# Reading a nanobody interface with a DUF1659 protein

Our target is a DUF1659 domain-containing protein from *Desulfitobacterium hafniense*, taken here as this sequence: MTVISTPLVTEMILRYQTGMVNGSPVIRQKSISWLKTDTADEDIYEVAVALFELLDYPLISVTRNNRFELIEE

Our binder is a nanobody, and it starts out as: QVQLQESGGGLVQAGGSLRLSCAVSGSIDHILAMGWYRQAPGKQREFVASIIFEEDINYRDSVKGRFTISRDNAKNTVYLQMNSLKPEDTAVYYCNARILSLGPILRLDNYWGQGTQVTVSS

Backbone model:
């Protein structure tokens, strides 16, 4: 039995601060879920930094999620 | 190929209003952010307003309450409604679009319009 892992989805998840309420940061999250599954981590990170560089929103984190399907060959 | 075309600038007296428009044409399926920036003579380009992910709107503090950014998704057009204009708002206003490219290498393409002059007289 041979099981192979087939990439299905690659997404980037961006968390950023849009404000403050009572001294606590307001954090928003956006997922971009239609990336090519072979996209490089470096490219994801550079896109995230570039996107927020011209905005007044601090970028808090950049996360990559990958989803795979396991199938028997 | 992406192109941005600004319009709506002009000369107006202090206290007046103008509405800027920026139409985006070309390959535009993945616009992540649009915004307005301005540059007065002898100064660096400065942020005015942005809308990111079609939902989060931000303004420069000095224009809050006077300027409103909005987007018409059907026309791929962003607007800047400028009310209660002041002489210090005099500048060339530039539209910006940040478009995600899904080519062989993921990248963010940053497009600028040619600018439209806004002049506010005392």
């Amino acid at each position: 039995m041979t099981v192979i892992s087939t990439p299905l989805v690659t997404e980037m998840i961006l968390r950023y601060q849009t404000g403050m309420v009572n001294g606590s940061p307001v954090i928003r999250q956006k997922s971009i879920s239609w990336l090519k599954t072979d996209t490089a981590d470096e490219d994801i990170y550079e896109v995230a930094v570039a996107l927020f560089e011209l905005l007044d929103y601090p970028l808090i984190s950049v996360t990559r999620n990958n989803r795979f399907e396991l199938i028997e060959e | 190929q992406v192109q941005l075309q600004e319009s709506g600038g002009g000369l107006v007296q202090a206290g007046g209003s103008l509405r800027l428009s920026c139409a985006v044409s070309g390959s535009i399926d993945h616009i992540l952010a649009m915004g307005w920036y301005r540059q007065a003579p002898g100064k660096q380009r400065e942020f005015v307003a942005s809308i990111i992910f079609e939902e989060d709107i931000n303004y420069r503090d000095s224009v809050k309450g006077r300027f409103t950014i909005s987007r018409d998704n059907a026309k791929n057009t962003v607007y800047l409604q400028m009310n209660s204009l002041k002489p210090e708002d005099t500048a060339v206003y530039y539209c910006n679009a940040r478009i995600l490219s899904l080519g062989p290498i993921l990248r963010l393409d940053n497009y600028w319009g040619q600018g439209t002059q806004v002049t506010v007289s005392s």

Every structure and every verdict on binding here comes from computation, with no experiment behind it. Residues are numbered sequentially along each chain, without an antibody numbering scheme.

Let's walk across the site. The target offers a helical surface bearing Val47, Leu51 and Leu54, strands carrying Tyr16, Arg28, Lys30 and Ile32, and loops with Trp34, Lys36, Leu55 and Tyr57. Of the nanobody's three binding loops, CDR1 meets target Ile32, Trp34 and Leu51. CDR2 spans the region from target Tyr16 and Arg28 to Leu51 and Tyr57, while CDR3 covers the helical surface and reaches target Trp34 and Lys36.

Each trial makes one swap in the binder and is compared with the template, meaning the best design so far.

## CDR3 along the target's loop and helical surface

We begin in CDR3 with p.Gly103Asp, which ranks better than the starting design. The glycine uses its backbone to hydrogen-bond with target Lys36, whereas the aspartate forms a salt bridge with that lysine. Pairing opposite charges is the likely benefit. We carry this swap forward in the template.

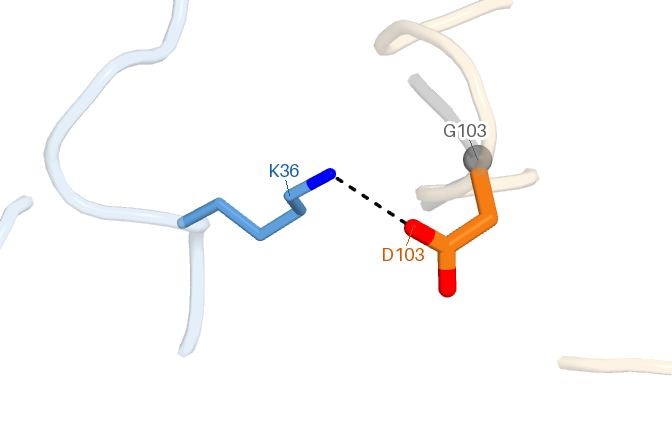
The swap p.Gly103Asp beside target Lys36, with the old residue in gray, the new one in orange and the target in blue. In every panel, a dashed line is a polar contact in that particular model; the text goes by what most predictions agree on, which may be fewer bonds.

At the same position, p.Asp103Glu is predicted to be tolerated, with no real change in rank. Glutamate keeps the salt bridge and also lays its longer side chain against target Lys36. The charge seems to matter more than the reach, and the template keeps Asp103.

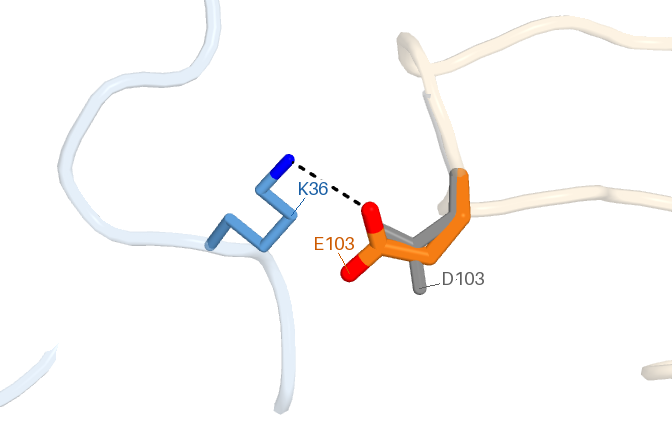
A close view of p.Asp103Glu with target Lys36.

At the base of CDR3, p.Arg98Gly ranks about level with the template. The arginine hydrogen-bonds to the backbone of target Ala50 and Leu51 and leans on Leu51 and Leu54. Glycine makes no lasting contact, and binder Asp56 stops resting against target Arg28, but binder Asn110 now reaches target Leu54. So a well-connected residue can be dispensable, perhaps because holding a long, charged side chain against leucines costs as much as it returns. The swap is not kept.

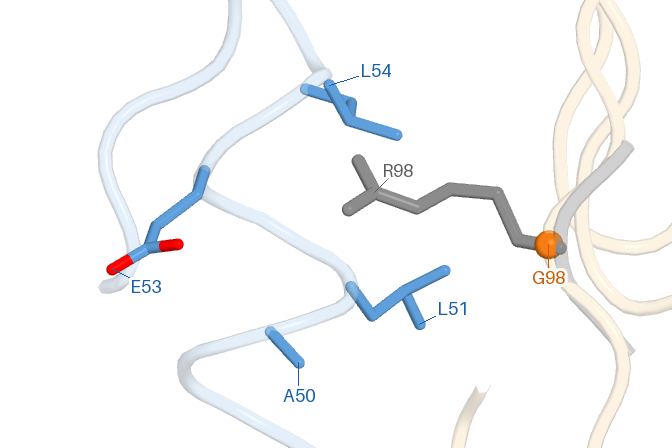
The site of p.Arg98Gly, with target Ala50, Leu51, Glu53 and Leu54.

Further along the loop, p.Pro104Glu is predicted to be harmful. Both residues only graze target Lys36, so look next door: binder Asp103 trades its salt bridge with that lysine for a backbone hydrogen bond. Proline restricts the backbone, and we can infer that it helps aim its neighbor.

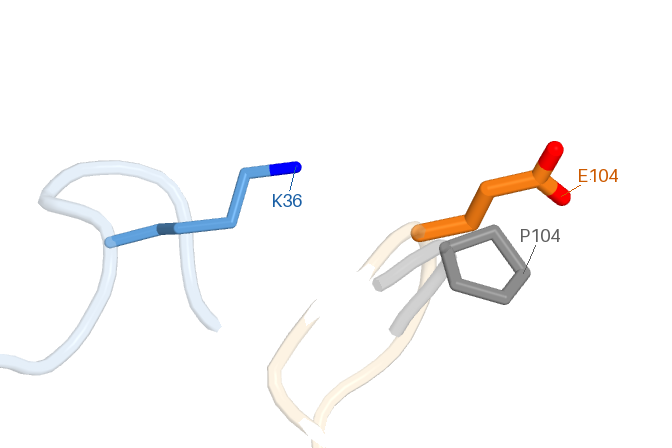
Target Lys36 alongside p.Pro104Glu.

The swap p.Arg107Phe, also in CDR3, is predicted to be harmless but brings no gain. Either side chain merely brushes target Val47, which may be why such different chemistry goes unnoticed. The template stays as it is.

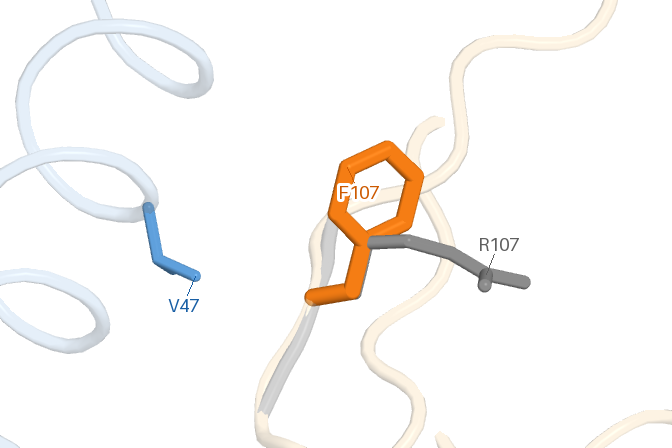
A close view of p.Arg107Phe with target Val47.

## The hydrophobic surfaces around target Leu51 and Trp34

Now to CDR2, where p.Phe53Tyr ranks far worse. The phenylalanine nestles among target Tyr16, Lys30, Leu51 and Phe52, and of these tyrosine retains only Lys30. Binder Ile52 also loses target Leu51, and a new salt bridge from binder Glu55 to target Lys30 does not make up the difference. All we have added is a hydroxyl, which suggests that this largely nonpolar spot has no room, or no good partner, for a polar group.

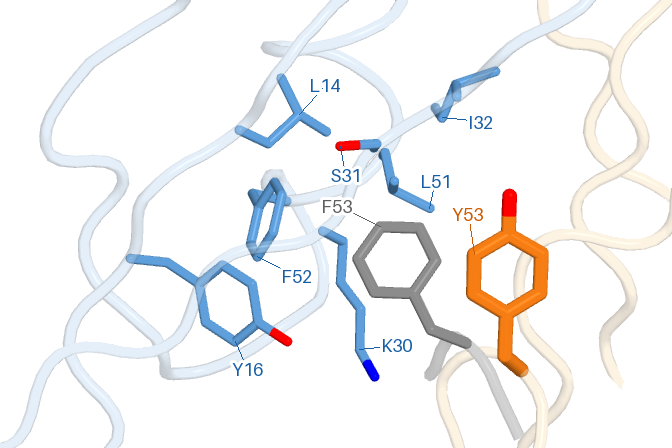
The swap p.Phe53Tyr among target residues including Tyr16, Lys30, Leu51 and Phe52.

One position back, p.Ile52Gly is predicted to be severely damaging. Isoleucine fits against target Leu51, Phe52, Leu55 and Tyr57, while glycine manages only a faint touch on Leu55. The effect spreads: binder Phe53 gives up target Tyr16 for Leu55, binder Asp56 no longer lies against target Arg28, and the binder's framework Tyr37 loses its hydrogen bond to the backbone of target Leu54. The branched side chain probably both fills space and braces its neighbors.

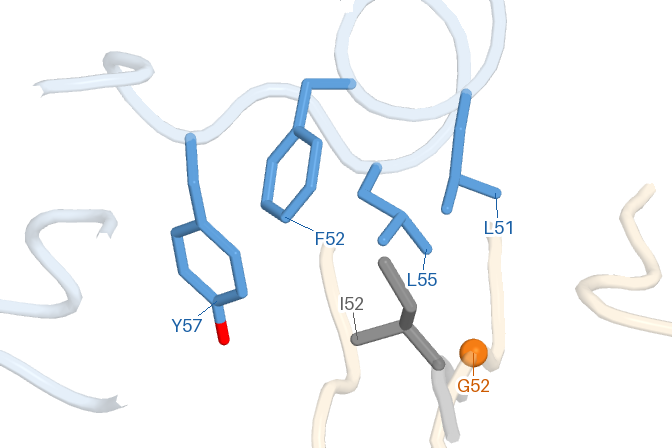
Target Leu51, Phe52, Leu55 and Tyr57 around p.Ile52Gly.

Over in CDR1, p.His30Leu ranks worse. Histidine rests against target Trp34, but leucine finds no stable partner. In the binder's CDR3, Leu100 and Leu102 also lose that tryptophan, and Leu106 loses target Leu35. It looks as though histidine helps organize a cluster shared between two binder loops.

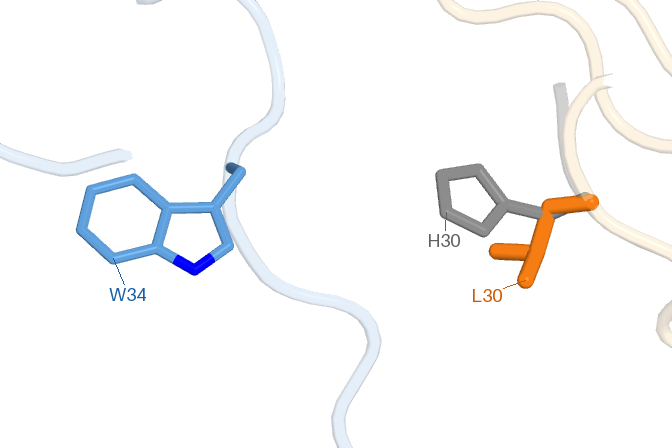
A close view of p.His30Leu with target Trp34.

In CDR3, p.Leu106Tyr is predicted to be very harmful. The leucine sits among target Leu35, Thr39, Asp43, Ile44 and Val47, where loop meets helix. Tyrosine keeps most of those neighbors but loses Ile44, and binder Asp56 comes away from target Tyr57. A long, flat ring may be unable to seat itself as leucine does, though these modest contact changes don't fully explain so large a drop.

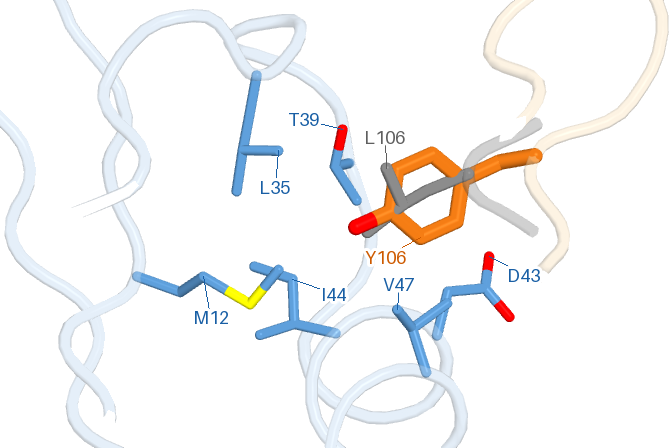
The swap p.Leu106Tyr with target Met12, Leu35, Thr39, Asp43, Ile44 and Val47.

With p.Leu100Phe, in the same loop, the design ranks worse. Leucine touches target Trp34 and Val47, and phenylalanine adds Met12, Ile32 and Leu51. Meanwhile, binder Leu32 loses its hold on target Ile32. The larger ring may be crowding a neighbor out of place, so touching more of the target need not mean fitting it better.

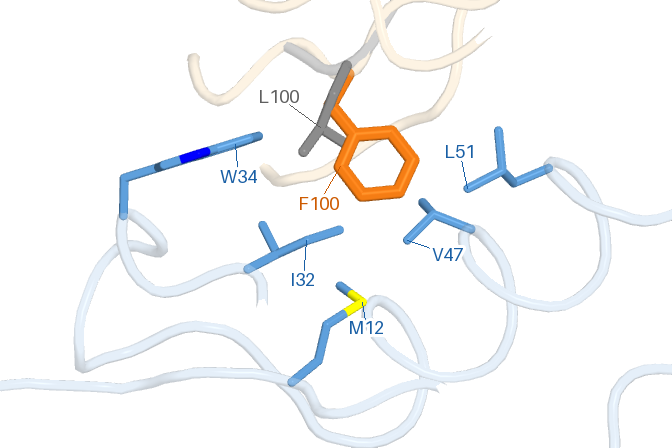
Target Met12, Ile32, Trp34, Val47 and Leu51 around p.Leu100Phe.

Back at the base of CDR3, p.Arg98Asn is predicted to be tolerated, leaving the rank essentially unchanged. Asparagine stays against target Leu51 but gives up arginine's hydrogen bonds to the target backbone and its contact with target Leu54. Again those bonds appear to bring little net benefit. We continue with the same template.

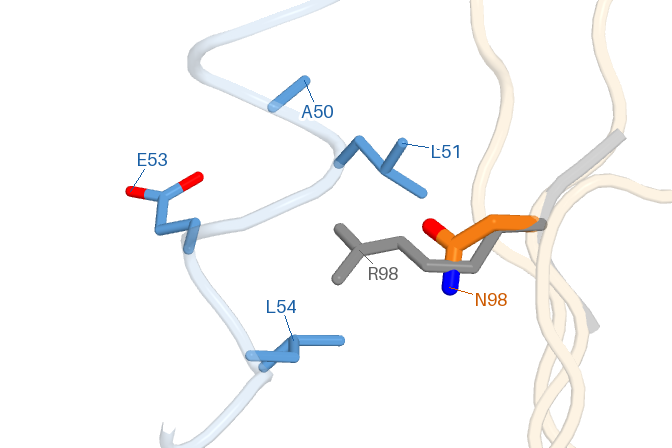
A close view of p.Arg98Asn with target Ala50, Leu51, Glu53 and Leu54.

In CDR2, p.Phe53Asn is predicted to be highly damaging. Asparagine hydrogen-bonds to target Lys30 but abandons the ring's contacts with target Tyr16, Leu51 and Phe52. Binder Ile52 lets go of target Leu51, and binder Asp56 no longer sits snugly against target Arg28 and Tyr57. As with tyrosine, engaging the lysine seems a poor exchange for the hydrophobic fit.

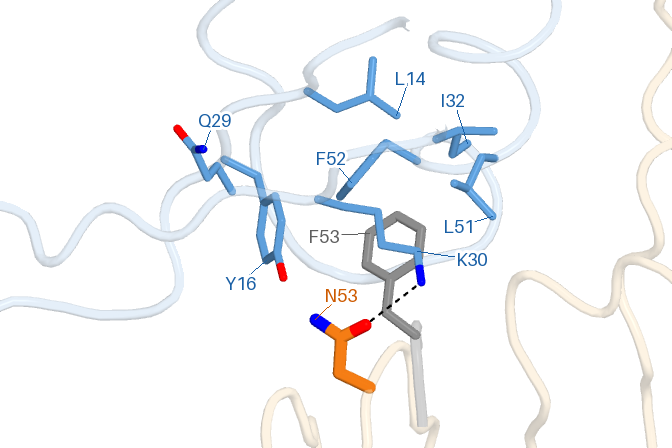
The site of p.Phe53Asn, with target residues including Tyr16, Lys30, Leu51 and Phe52.

The CDR1 swap p.Leu32Ala ranks worse than the template. The binder's leucine spans target Ile32 on a strand and Leu51 on a helix, while alanine reaches only Leu51. The shorter side chain presumably leaves a gap on the strand side.

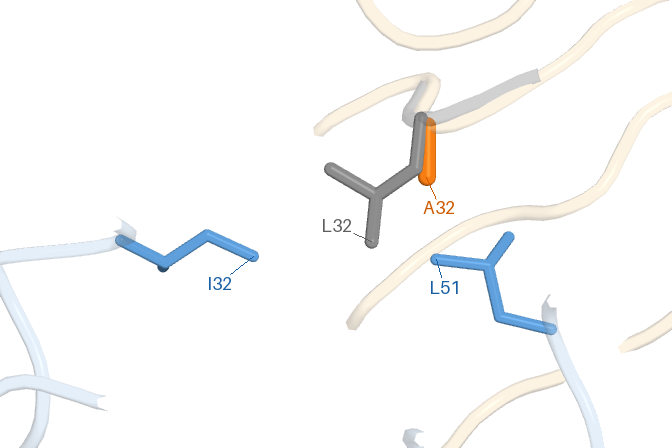
The binder swap p.Leu32Ala beside target Ile32 and Leu51.

## The target loop from Trp34 to Lys36

In CDR3, p.Leu102Gln is predicted to be harmless, ranking about the same. Leucine lies against target Trp34. Glutamine instead hydrogen-bonds to the backbone of target Trp34 and Lys36, touches Leu35 and Lys36, and bonds to that lysine through its own backbone too. However, binder Asp103 loses its salt bridge. The gains and losses plausibly cancel, and the template keeps Leu102.

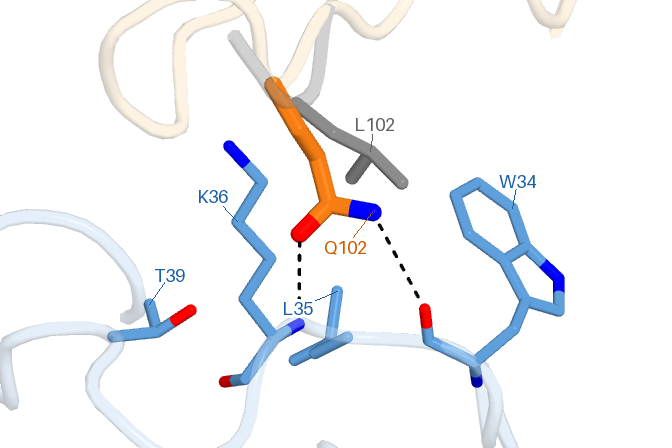
Target Trp34, Leu35, Lys36 and Thr39 around p.Leu102Gln.

Returning to CDR1, p.His30Phe is predicted to be harmful. Phenylalanine fails to hold histidine's contact with target Trp34, and binder Leu100 and Leu102 again lose the tryptophan as well. Binder Asp56 also eases off target Arg28. An aromatic ring alone is evidently not enough. Since leucine fares poorly too, histidine's particular shape or polarity may be what counts.

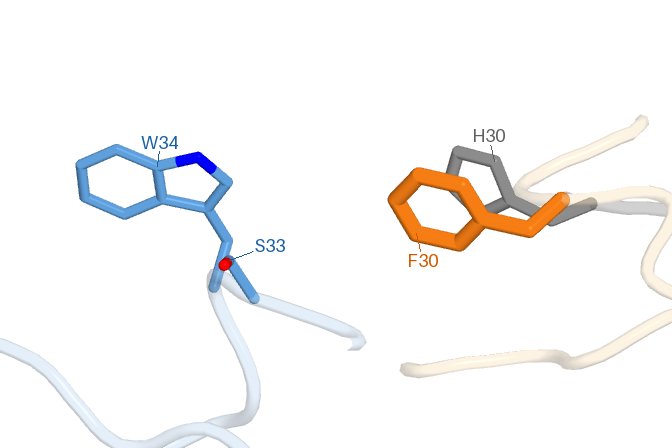
A close view of p.His30Phe with target Ser33 and Trp34.

The CDR3 swap p.Pro104Ile ranks worse. Like proline, isoleucine hardly meets target Lys36. Binder Leu102 and Asp103 gain backbone hydrogen bonds to that lysine, but the Asp103 salt bridge disappears. A charged and a hydrophobic replacement now share this loss, which strengthens the inference that proline works by shaping the loop.

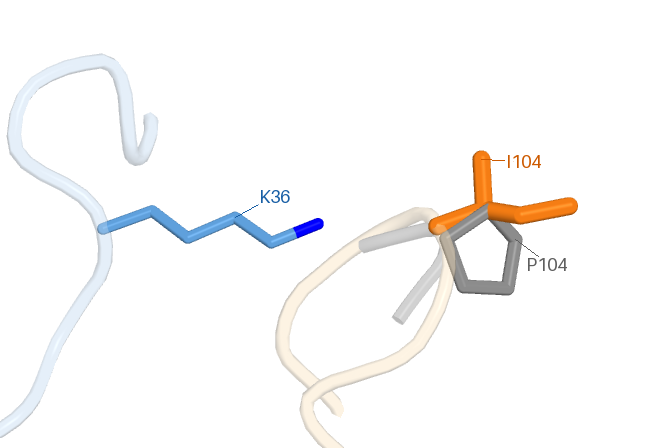
Target Lys36 alongside p.Pro104Ile.

## The target's helical surface and Lys30

At the base of CDR3, p.Arg98Ala is predicted to be advantageous. Arginine's hydrogen bonds to the backbone of target Ala50 and Leu51 go, and alanine just skims Leu51, while binder Asn110 takes up contact with target Leu54. That new contact cannot be the whole story, because it also appears with glycine, which brings no gain. Perhaps alanine removes a polar side chain from beside the leucines without making the backbone as flexible as glycine does, but the contacts don't settle it. This swap joins Asp103 in the template.

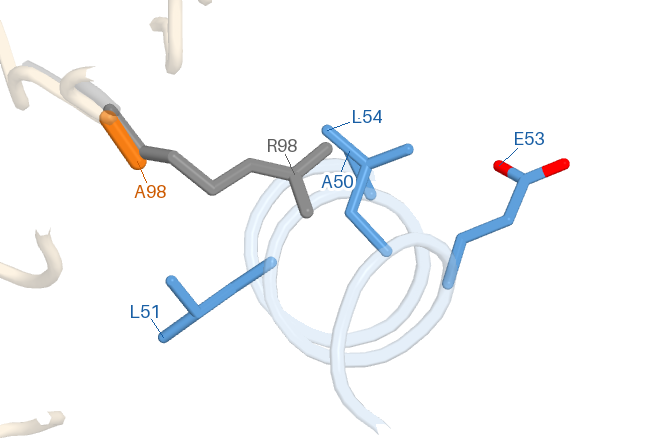
The swap p.Arg98Ala with target Ala50, Leu51, Glu53 and Leu54.

On that template, the CDR2 swap p.Phe53Asp ranks far worse. Aspartate forms a salt bridge with target Lys30 in place of the ring's contacts with target Tyr16, Lys30 and Leu51. Binder Ser50 now touches target Leu55 and hydrogen-bonds to its backbone, but binder Ile52 loses target Leu51, Phe52 and Tyr57. Compare binder position 103, where aspartate also meets a lysine. There it displaces no side chain, whereas here it appears to break up a hydrophobic cluster.

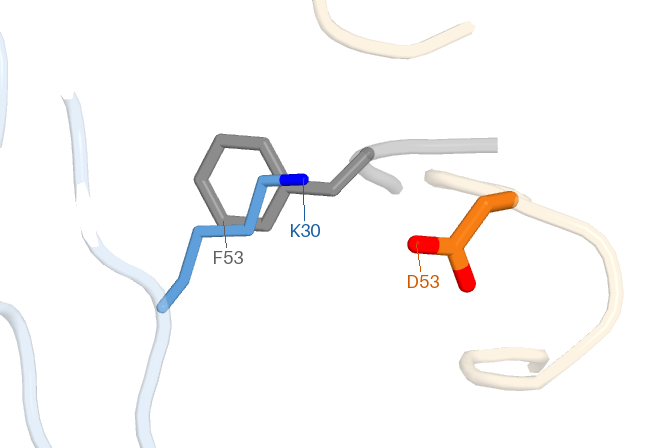
The swap p.Phe53Asp beside target Lys30, with the old binder laid onto the new pose.

## The interface as a whole

The best design overall is p.Arg98Ala/p.Gly103Asp. It ranks better than the start, and its interface is predicted with confidence.

Here is its sequence: QVQLQESGGGLVQAGGSLRLSCAVSGSIDHILAMGWYRQAPGKQREFVASIIFEEDINYRDSVKGRFTISRDNAKNTVYLQMNSLKPEDTAVYYCNAAILSLDPILRLDNYWGQGTQVTVSS

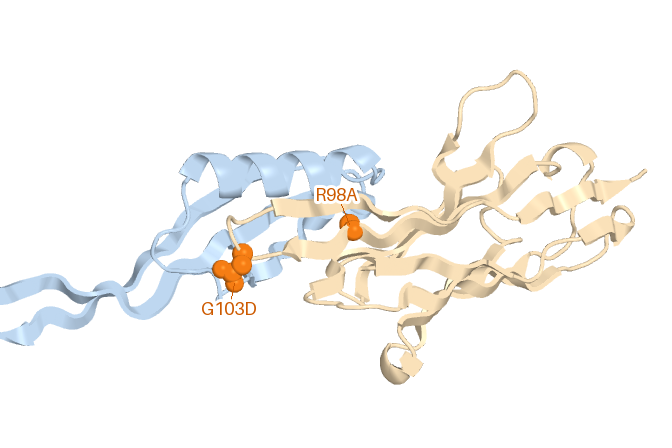
The whole complex, with the target in pale blue, the binder in pale orange and the side chains of p.Arg98Ala/p.Gly103Asp as orange spheres.

So what does this target want? The predictions favor, above all, well-fitted hydrophobic side chains. Binder Ile52 and Phe53 cover the patch around target Leu51, and binder Leu106 sits between the target's loop and helix. Leucines at binder positions 32 and 100 support them, and histidine is preferred at position 30, against target Trp34.

Near target Lys36, the predictions favor an acidic residue at binder position 103, either aspartate or glutamate, with proline beside it at 104. At binder position 98, alanine does best among the residues tried. Positions 102 and 107 each accept the one replacement tested, without gain.

The changes they disfavor in the binder are adding polarity at 53, even a single hydroxyl, trimming 52 or 32, putting bulky rings at 100 or 106, and replacing His30 or Pro104. In these models, a new salt bridge or hydrogen bond is not worth the loss of a good hydrophobic fit.